A surface built largely from alanine gives a binder little to grip: the side chains are short, so the fit must be close, and nearby charged groups need either partners or access to water. That is the problem posed by this site on an Rrf2 family transcriptional regulator. Every structure and binding outcome here comes from computational prediction, and none is measured.

Target sequence: MKLSGGVEWALHCCVVLTAASRPVPAARLAELHDVSPSYLAKQMQALSRAGLVRSVQGKTGGYVLTRPAVEITLLDVVQAVDGPDPAFVCTEIRQRGPLATPPEKCTKACPIARAMGAAEAAWRASLAATTIADLVATVDDESGPDALPGVGAWLIEGLG

Starting minibinder, 64 residues: SEEMEMFEELKKYLTEEEIQAVKAVGLKMTPEKRLATLRRIKKYSKDQELIALGYTAADAEKIQ

Modelled complex:
């Protein structure tokens, strides 16, 4: 399974948005991460379409989370950026070719599809178990309680 | 138990193999985290079913 690079940026943005006391412009988020503003704006738009962030208009506008960090999972972010479709798609290969399995004997998904489905269910369960709040708590524990508040203060520095 | 009832409900959305995979992941969680995770998995599964039936994501969230 391969996640787009956009998921990494989206997760980092969700974490730092928890620390900001005001909306954060996409350009400021891009500056924090030293990434192109257009690329970061693309990820923020994906999060917005999924309802995880919203844009506040005006000179003091920018992005905010739409719900508490405890209500946003890693799976929410992955699905917002990469879409909800499964990574493995079964095309019923066993029904192709000169030794094809007859359709009447294909009453269950094939064993390969079932095994890949179980692996994906485990992966999705792990992502659903971790929230943005869990990540914030880990950052606070490993980097100290001032790390994220410092980032949050920097993000809104100079705003109106 | 509440956890057993959640797995019975998940059988509507998940295969037996998928259920066992979710249970295996849960073995490393606290009981509270397992239950919260199962509630989220149920919600994700229901949302996907409603979207497959033609509802929008916003409408699917409202129904739940």
């Amino acid at each position: 399974m391969k996640l787009s690079g956009g998921v990494e940026w989206a997760l980092h943005c969700c974490v730092v948005l928890t620390a900001a006391s005001r909306p954060v412009p996409a350009a400021r988020l891009a500056e924090l991460h030293d990434v192109s503003p257009s690329y970061l704006a693309k990820q923020m738009q994906a999060l917005s379409r999924a309802g995880l962030v919203r844009s506040v208009q005006g000179k003091t506008g920018g992005y905010v989370l739409t719900r508490p960090a405890v209500e946003i999972t890693l799976l929410d972010v992955v699905q917002a950026v990469d879409g909800p479709d499964p990574a493995f798609v079964c095309t019923e290969i066993r029904q192709r070719g000169p030794l094809a399995t007859p359709p009447e004997k294909c009453t269950k998904a094939c064993p390969i599809a079932r095994a890949m489905g179980a692996a994906e269910a485990a992966w999705r369960a792990s992502l659903a178990a971790t929230t943005i709040a869990d990540l914030v708590a880990t950052v606070d524990d490993e980097s100290g309680p001032d790390a994220l508040p410092g980032v949050g203060a920097w993000l809104i520095e100079g705003l109106g | 138990s509440e956890e057993m009832e959640m797995f019975e409900e998940l059988k509507k959305y998940l295969t037996e193999e998928e259920i066992q995979a979710v249970k295996a992941v849960g073995l490393k969680m606290t009981p509270e985290k397992r239950l919260a995770t199962l509630r989220r998995i149920k919600k994700y599964s229901k949302d996907q079913e409603l979207i497959a039936l033609g509802y929008t994501a916003a409408d699917a969230e409202k129904i739940q």

At the start, binder helix 2 lays E18, A21, V22 and V25 along the target helix from G117 to S126, and binder E17 pairs with target R114. Binder helix 3 adds K33, T37, R40, I41 and Y44. Each mutant is built on and compared with the reference, the best design so far, which is initially this sequence. All mutations are in the binder.

R40L replaces a helix 3 arginine that rests against target T73 and A128 and hydrogen-bonds to the A128 backbone. The mutant is expected to bind far less tightly than the reference. It has no reliable placement on the target, plausibly because leucine cannot supply that hydrogen bond.

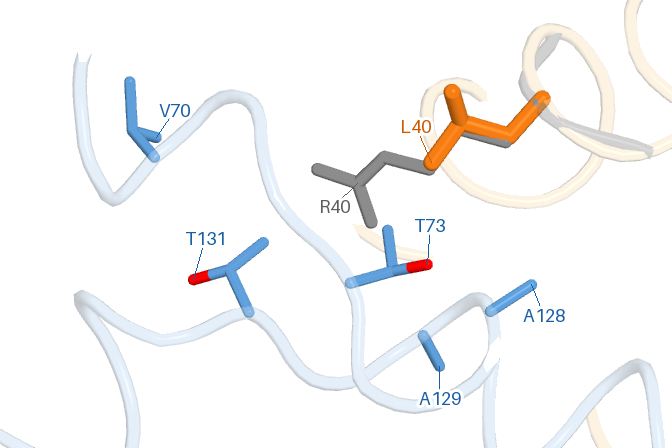
R40L overlaid on the reference pose, with the old side chain gray, the new one orange and target V70, T73, A128, A129 and T131 blue. Here and below, any dashes link polar atoms that lie close in one sampled model; only those that persist from model to model count as bonds in the text.

L10Y+A36R changes positions in helices 1 and 3, neither in regular contact with the target. With these mutations, predicted binding goes down sharply. No dependable pose emerges, and the contacts offer no explanation.

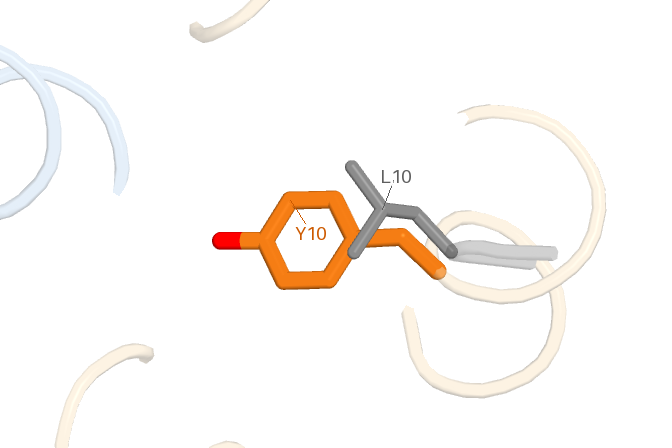
L10Y, with no target residue near enough to draw.

G26A+R40L adds a methyl group at a noncontacting helix 2 position and removes the arginine that meets target T73 and A128. Binding-wise, the mutant is predicted to be severely impaired. Its placement is uncertain. R40L alone does similar damage, so the effect of G26A cannot be read.

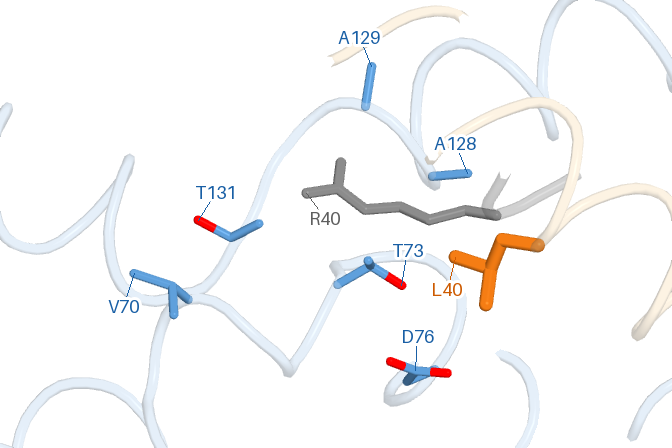
R40L beside target V70, T73, D76, A128, A129 and T131.

A36R is evaluated alone, replacing a helix 3 alanine with no consistent target partner. This binder is computed to bind more weakly than the reference. The model cannot place it with confidence, leaving no contacts from which to explain the loss.

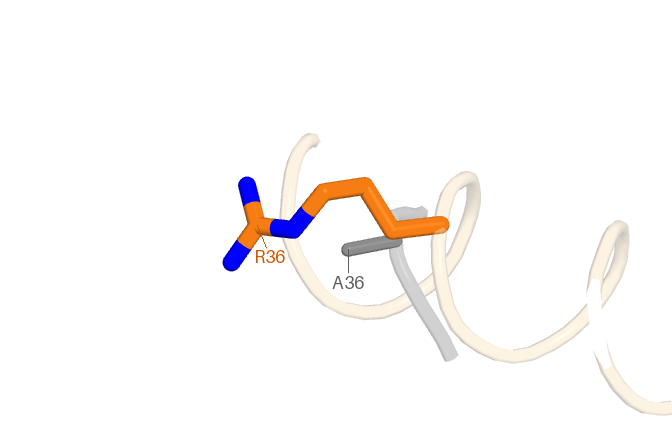
A36R, with no target residue within drawing range.

Y44N shortens a helix 3 tyrosine that hydrogen-bonds to target T73 and D76 and lies against L75, D76 and A128. Set against the reference, its predicted binding is judged worse. The pose is unresolved. Asparagine can form hydrogen bonds, but probably lacks the ring's reach and packing surface.

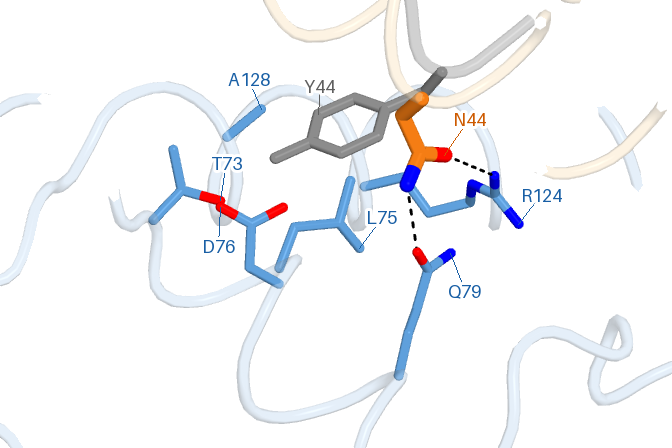
Y44N among target T73, L75, D76, Q79, R124 and A128.

A57I enlarges a helix 4 alanine that makes no lasting target contact. By prediction, the mutant should bind more tightly than the reference. I57 reaches target Q79 and P84, and binder I51 also meets P84. Binder E61 gains a salt bridge to target R67, though it approaches the like charge of target D76. The larger hydrophobic side chain likely helps helix 4 join the interface. A57I is carried forward.

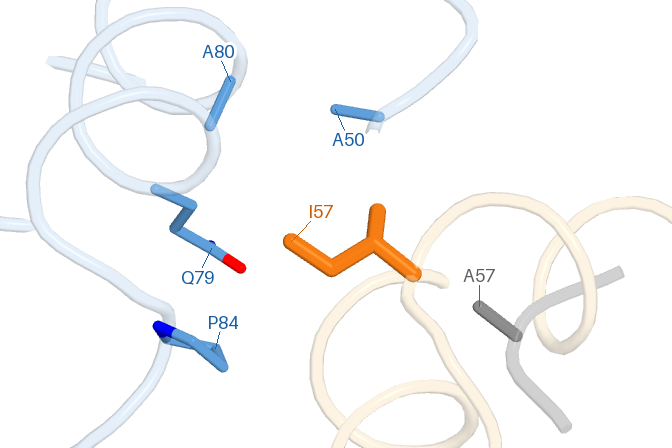
A57I with target A50, Q79, A80 and P84.

K43Y puts an aromatic ring in place of a helix 3 lysine that has no stable contact in this reference. With this change, modelled binding falls steeply. No trustworthy pose remains, and no lost contact of the lysine accounts for that.

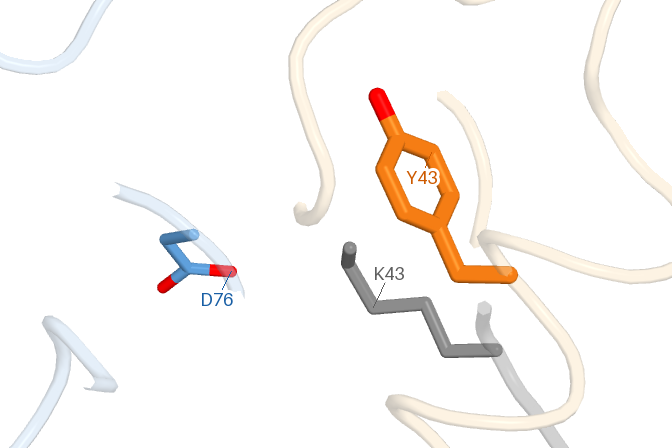
K43Y near target D76.

E17V+Q48D removes the helix 2 glutamate paired with target R114 and the helix 4 glutamine that hydrogen-bonds to the backbone of target P84. Predicted binding is badly impaired. The complex is poorly defined. Valine cannot form the salt bridge, and aspartate lacks glutamine's hydrogen-bond donor, so either could be responsible.

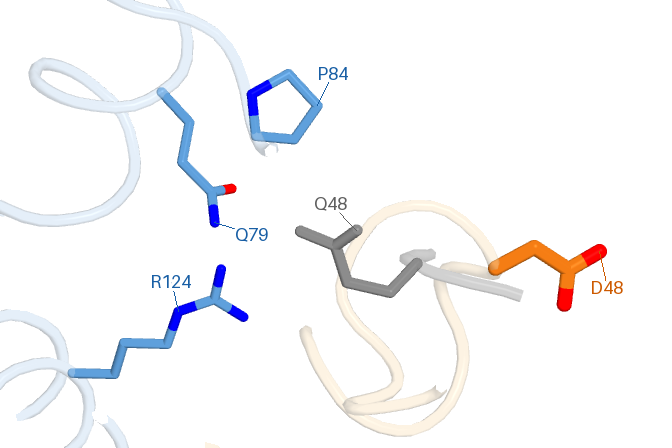
Q48D with target Q79, P84 and R124.

Y44R+E61D replaces the tyrosine touching target T73, L75, D76 and A128, and shortens the helix 4 glutamate that pairs with target R67 near D76. On evaluation, this binder is predicted to bind much more weakly than the reference. It finds no clear pose. Lost ring packing and a shorter acidic side chain are both possible causes.

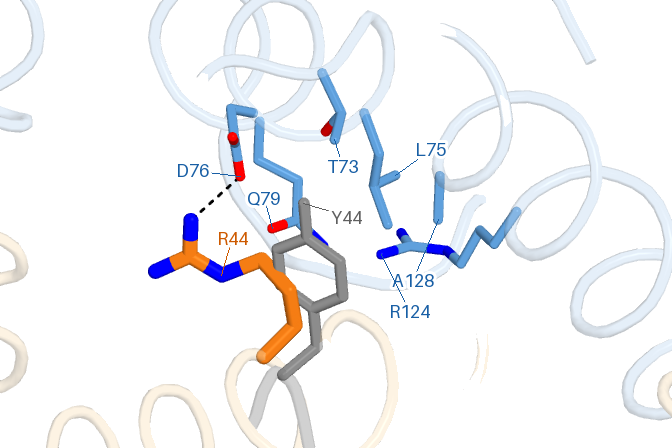
Y44R amid target T73, L75, D76, Q79, R124 and A128.

E17W+T37V alters the partner of target R114 and a helix 3 threonine lying against target A128 and A129. Compared with the reference, its computed binding is judged far worse. No placement is convincing. Both mutants that remove E17 fare poorly, which suggests that its salt bridge matters, but neither isolates it.

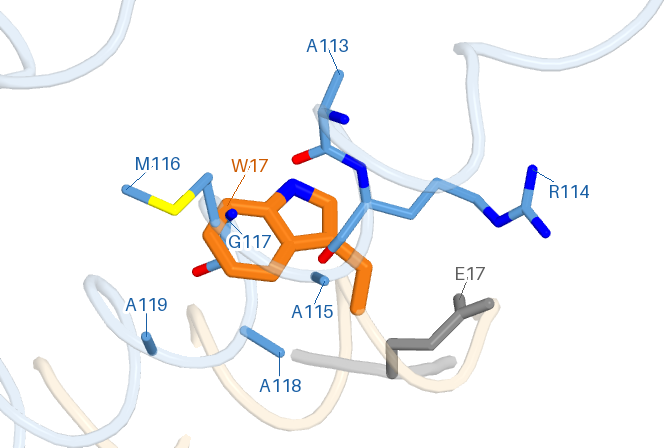
E17W overlaid on the reference pose beside target A113 through A119, including R114.

R40L, now on the A57I background, again removes contacts with target T73 and A128, including the backbone hydrogen bond. The mutant is predicted to bind far less tightly than the reference. Its pose is again uncertain, suggesting that this arrangement still depends on the arginine.

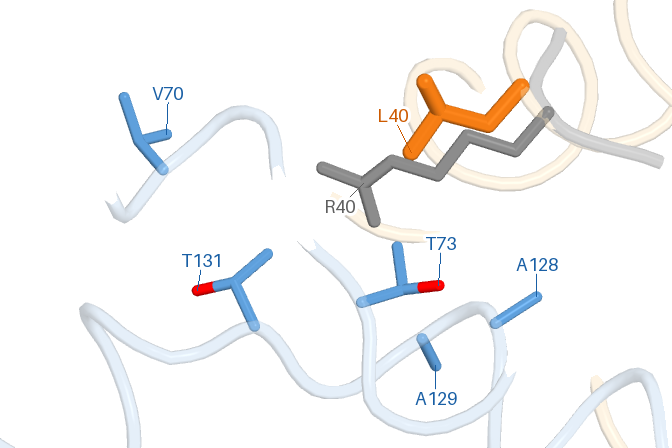
R40L superimposed on the reference pose with target V70, T73, A128, A129 and T131.

A36R+G54A changes residues in helices 3 and 4 that have no persistent target contacts. With both mutations made, predicted binding goes up. Neither new side chain engages the target steadily, but the binder shifts. Binder R40 now meets target E71, and binder Y44 meets target R67 and E71 while giving up its hydrogen bond to T73. Binder T37 leaves target A129, and binder I41 leaves target A125.

Alanine favors a helix more than glycine does and may steady helix 4. However, G54A is not tested alone, and the loss with A36R alone comes from a different background, so the credit stays with the pair. Both enter the reference.

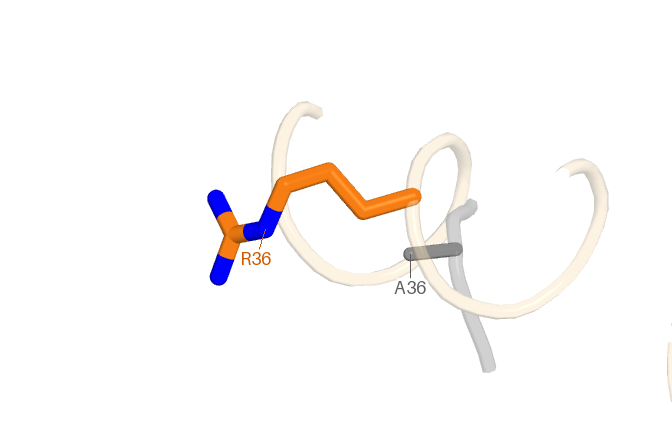
A36R, with no target residue close enough to show.

R40Y replaces an arginine that now lies against target E71 and T73, still bonded to the A128 backbone. Binding-wise, the mutant is predicted to be essentially unchanged. Y40 keeps the E71 contact, binder K33 gains a hydrogen bond to the target A129 backbone and a salt bridge to D134, and binder R36 touches target V70. These gains may offset the lost bond. The reference stands.

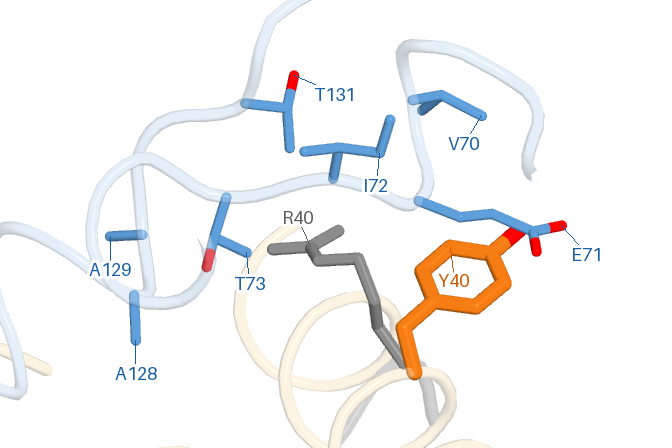
R40Y with target V70 through T73, A128, A129 and T131.

R40L is evaluated in the shifted pose, where the arginine touches target E71 and T73 and bonds to the A128 backbone. This binder is predicted to bind more strongly than the reference. L40 rests against target E71, which also gains a salt bridge from binder R39. Binder R36 now hydrogen-bonds to the target A129 backbone and pairs with D134.

The mutation that costs so much on earlier backgrounds helps here, probably because R36 can take over the anchoring to the target backbone while leucine supplies compact packing. A rejected mutation can be worth retesting once the pose or its neighbors change. R40L is carried forward.

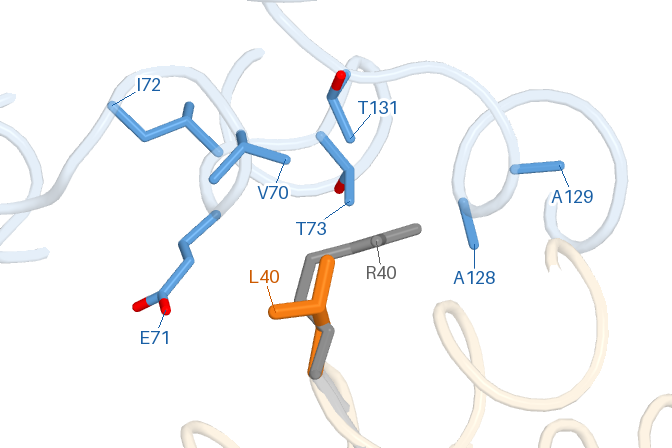
R40L with target V70 through T73, A128, A129 and T131.

E3L replaces a helix 1 glutamate that has no regular target partner. Against the reference, its predicted binding is judged about equivalent. Leucine finds no partner either, consistent with a position outside the interface. The mutation is not kept.

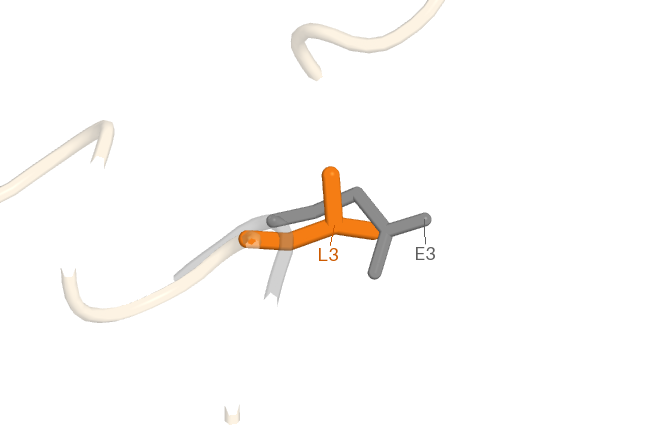
E3L, with no target residue near enough to appear.

K43L removes a helix 3 lysine that, in the current reference, forms a salt bridge with target E71. The mutant is expected to bind far less tightly than the reference. No reliable pose is found. Leucine retains hydrocarbon bulk, so the missing charge is the likely cause.

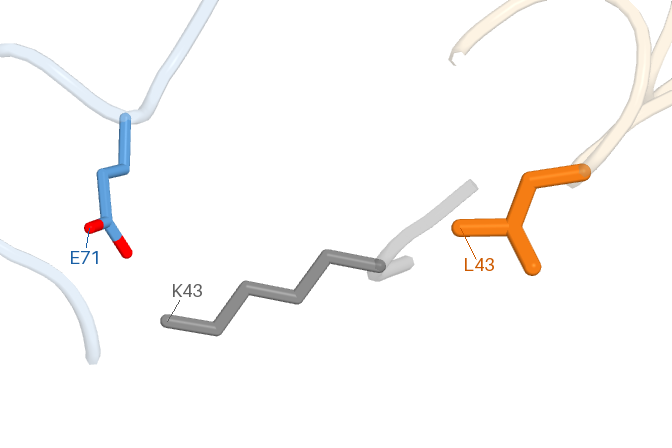
K43L overlaid on the reference pose next to target E71.

Y44E replaces the tyrosine that lies against target R67 and E71 and hydrogen-bonds to E71. With this mutation, computed binding drops sharply. E44 touches target R67 and forms a salt bridge with it, but sits near the negative charge of target E71, which loses its pairing with binder R39. Repulsion and the missing ring probably outweigh the new bridge.

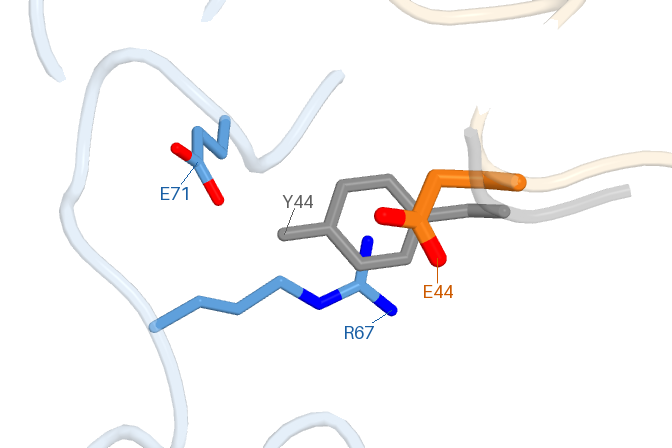
Y44E with target R67 and E71.

K43S substitutes a small polar residue for the lysine paired with target E71. Predicted binding is severely impaired. The binder cannot be placed with confidence. Serine and leucine differ in size and polarity, but both lack lysine's charge and reach, supporting a role for the salt bridge.

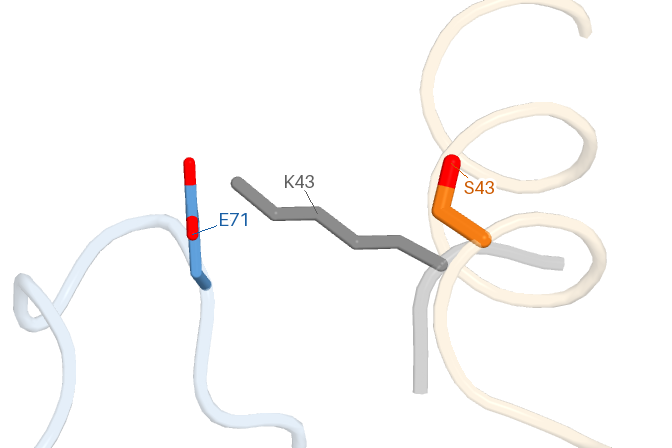
K43S superimposed on the reference pose beside target E71.

L40R+Y44R restores arginine where leucine touches target E71 and replaces the tyrosine that engages target R67 and E71. On evaluation, this binder is predicted to bind much more weakly than the reference. R40 regains the bond to the target A128 backbone and touches E71, T73 and T131, while R44 lies against the like charge of target R67. Binder R36 loses its bonds to target A129 and D134, binder T37 moves from target A128 to A129, and binder D47 pairs with target R124. Reversing R40L probably explains part of the loss, and repulsion and the absent ring at position 44 may add to it.

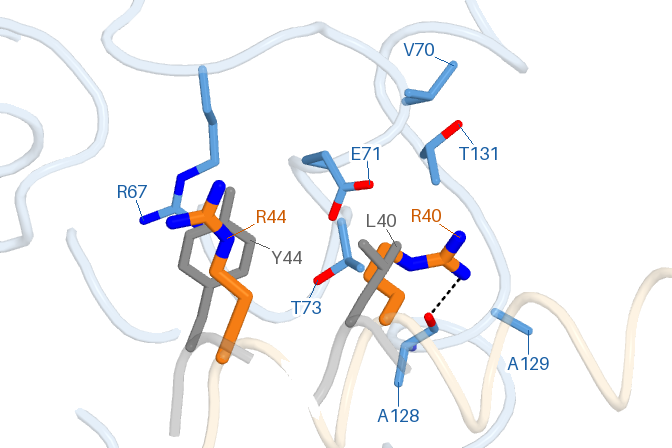
L40R+Y44R with target R67, V70, E71, T73, A128, A129 and T131.

The best design overall is A36R+R40L+G54A+A57I. It is predicted to bind far better than the start, and its interface is modelled with confidence.

Final sequence: SEEMEMFEELKKYLTEEEIQAVKAVGLKMTPEKRLRTLRLIKKYSKDQELIALAYTIADAEKIQ

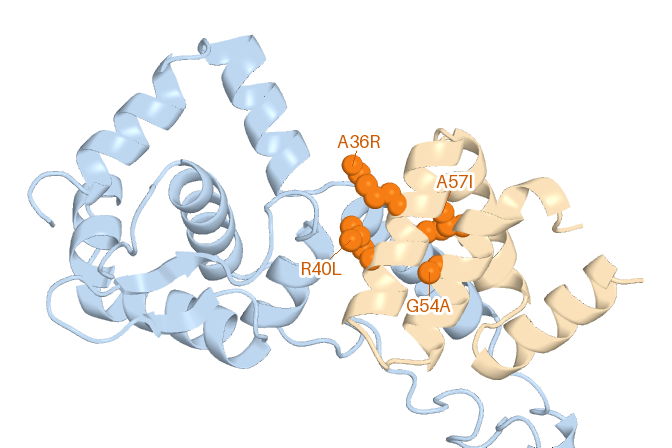
The final complex, with the target pale blue, the binder pale orange and the side chains of A36R, R40L, G54A and A57I as orange spheres.

The predictions favor a binder that covers the target's alanine-rich helix with aliphatic side chains. Binder A21, V22 and V25 span target A118 to A125, while binder M29, K33 and T37 cover target A128 and A129. From helix 4, binder L50 meets target L75, and binder L53 and I57 meet target A125, a different partner from those I57 first gains. Among these positions, only 57 is tested alone, and there isoleucine is preferred to alanine. Alanine at 54 is supported only together with R36.

Around that patch, the predictions favor complementary charges: binder E17 for target R114, binder R36 for target D134 and the A129 backbone, and binder R39 and K43 for target E71. Position 44 does best with tyrosine, which offers both a ring and a hydrogen bond. Position 40 depends on context, favoring arginine in the early pose and leucine once R36 and A54 are present. The changes to avoid, by these predictions, are removing the charge at 43, shrinking Y44 or making it charged beside the oppositely charged target R67 and E71, and, less certainly, giving up E17.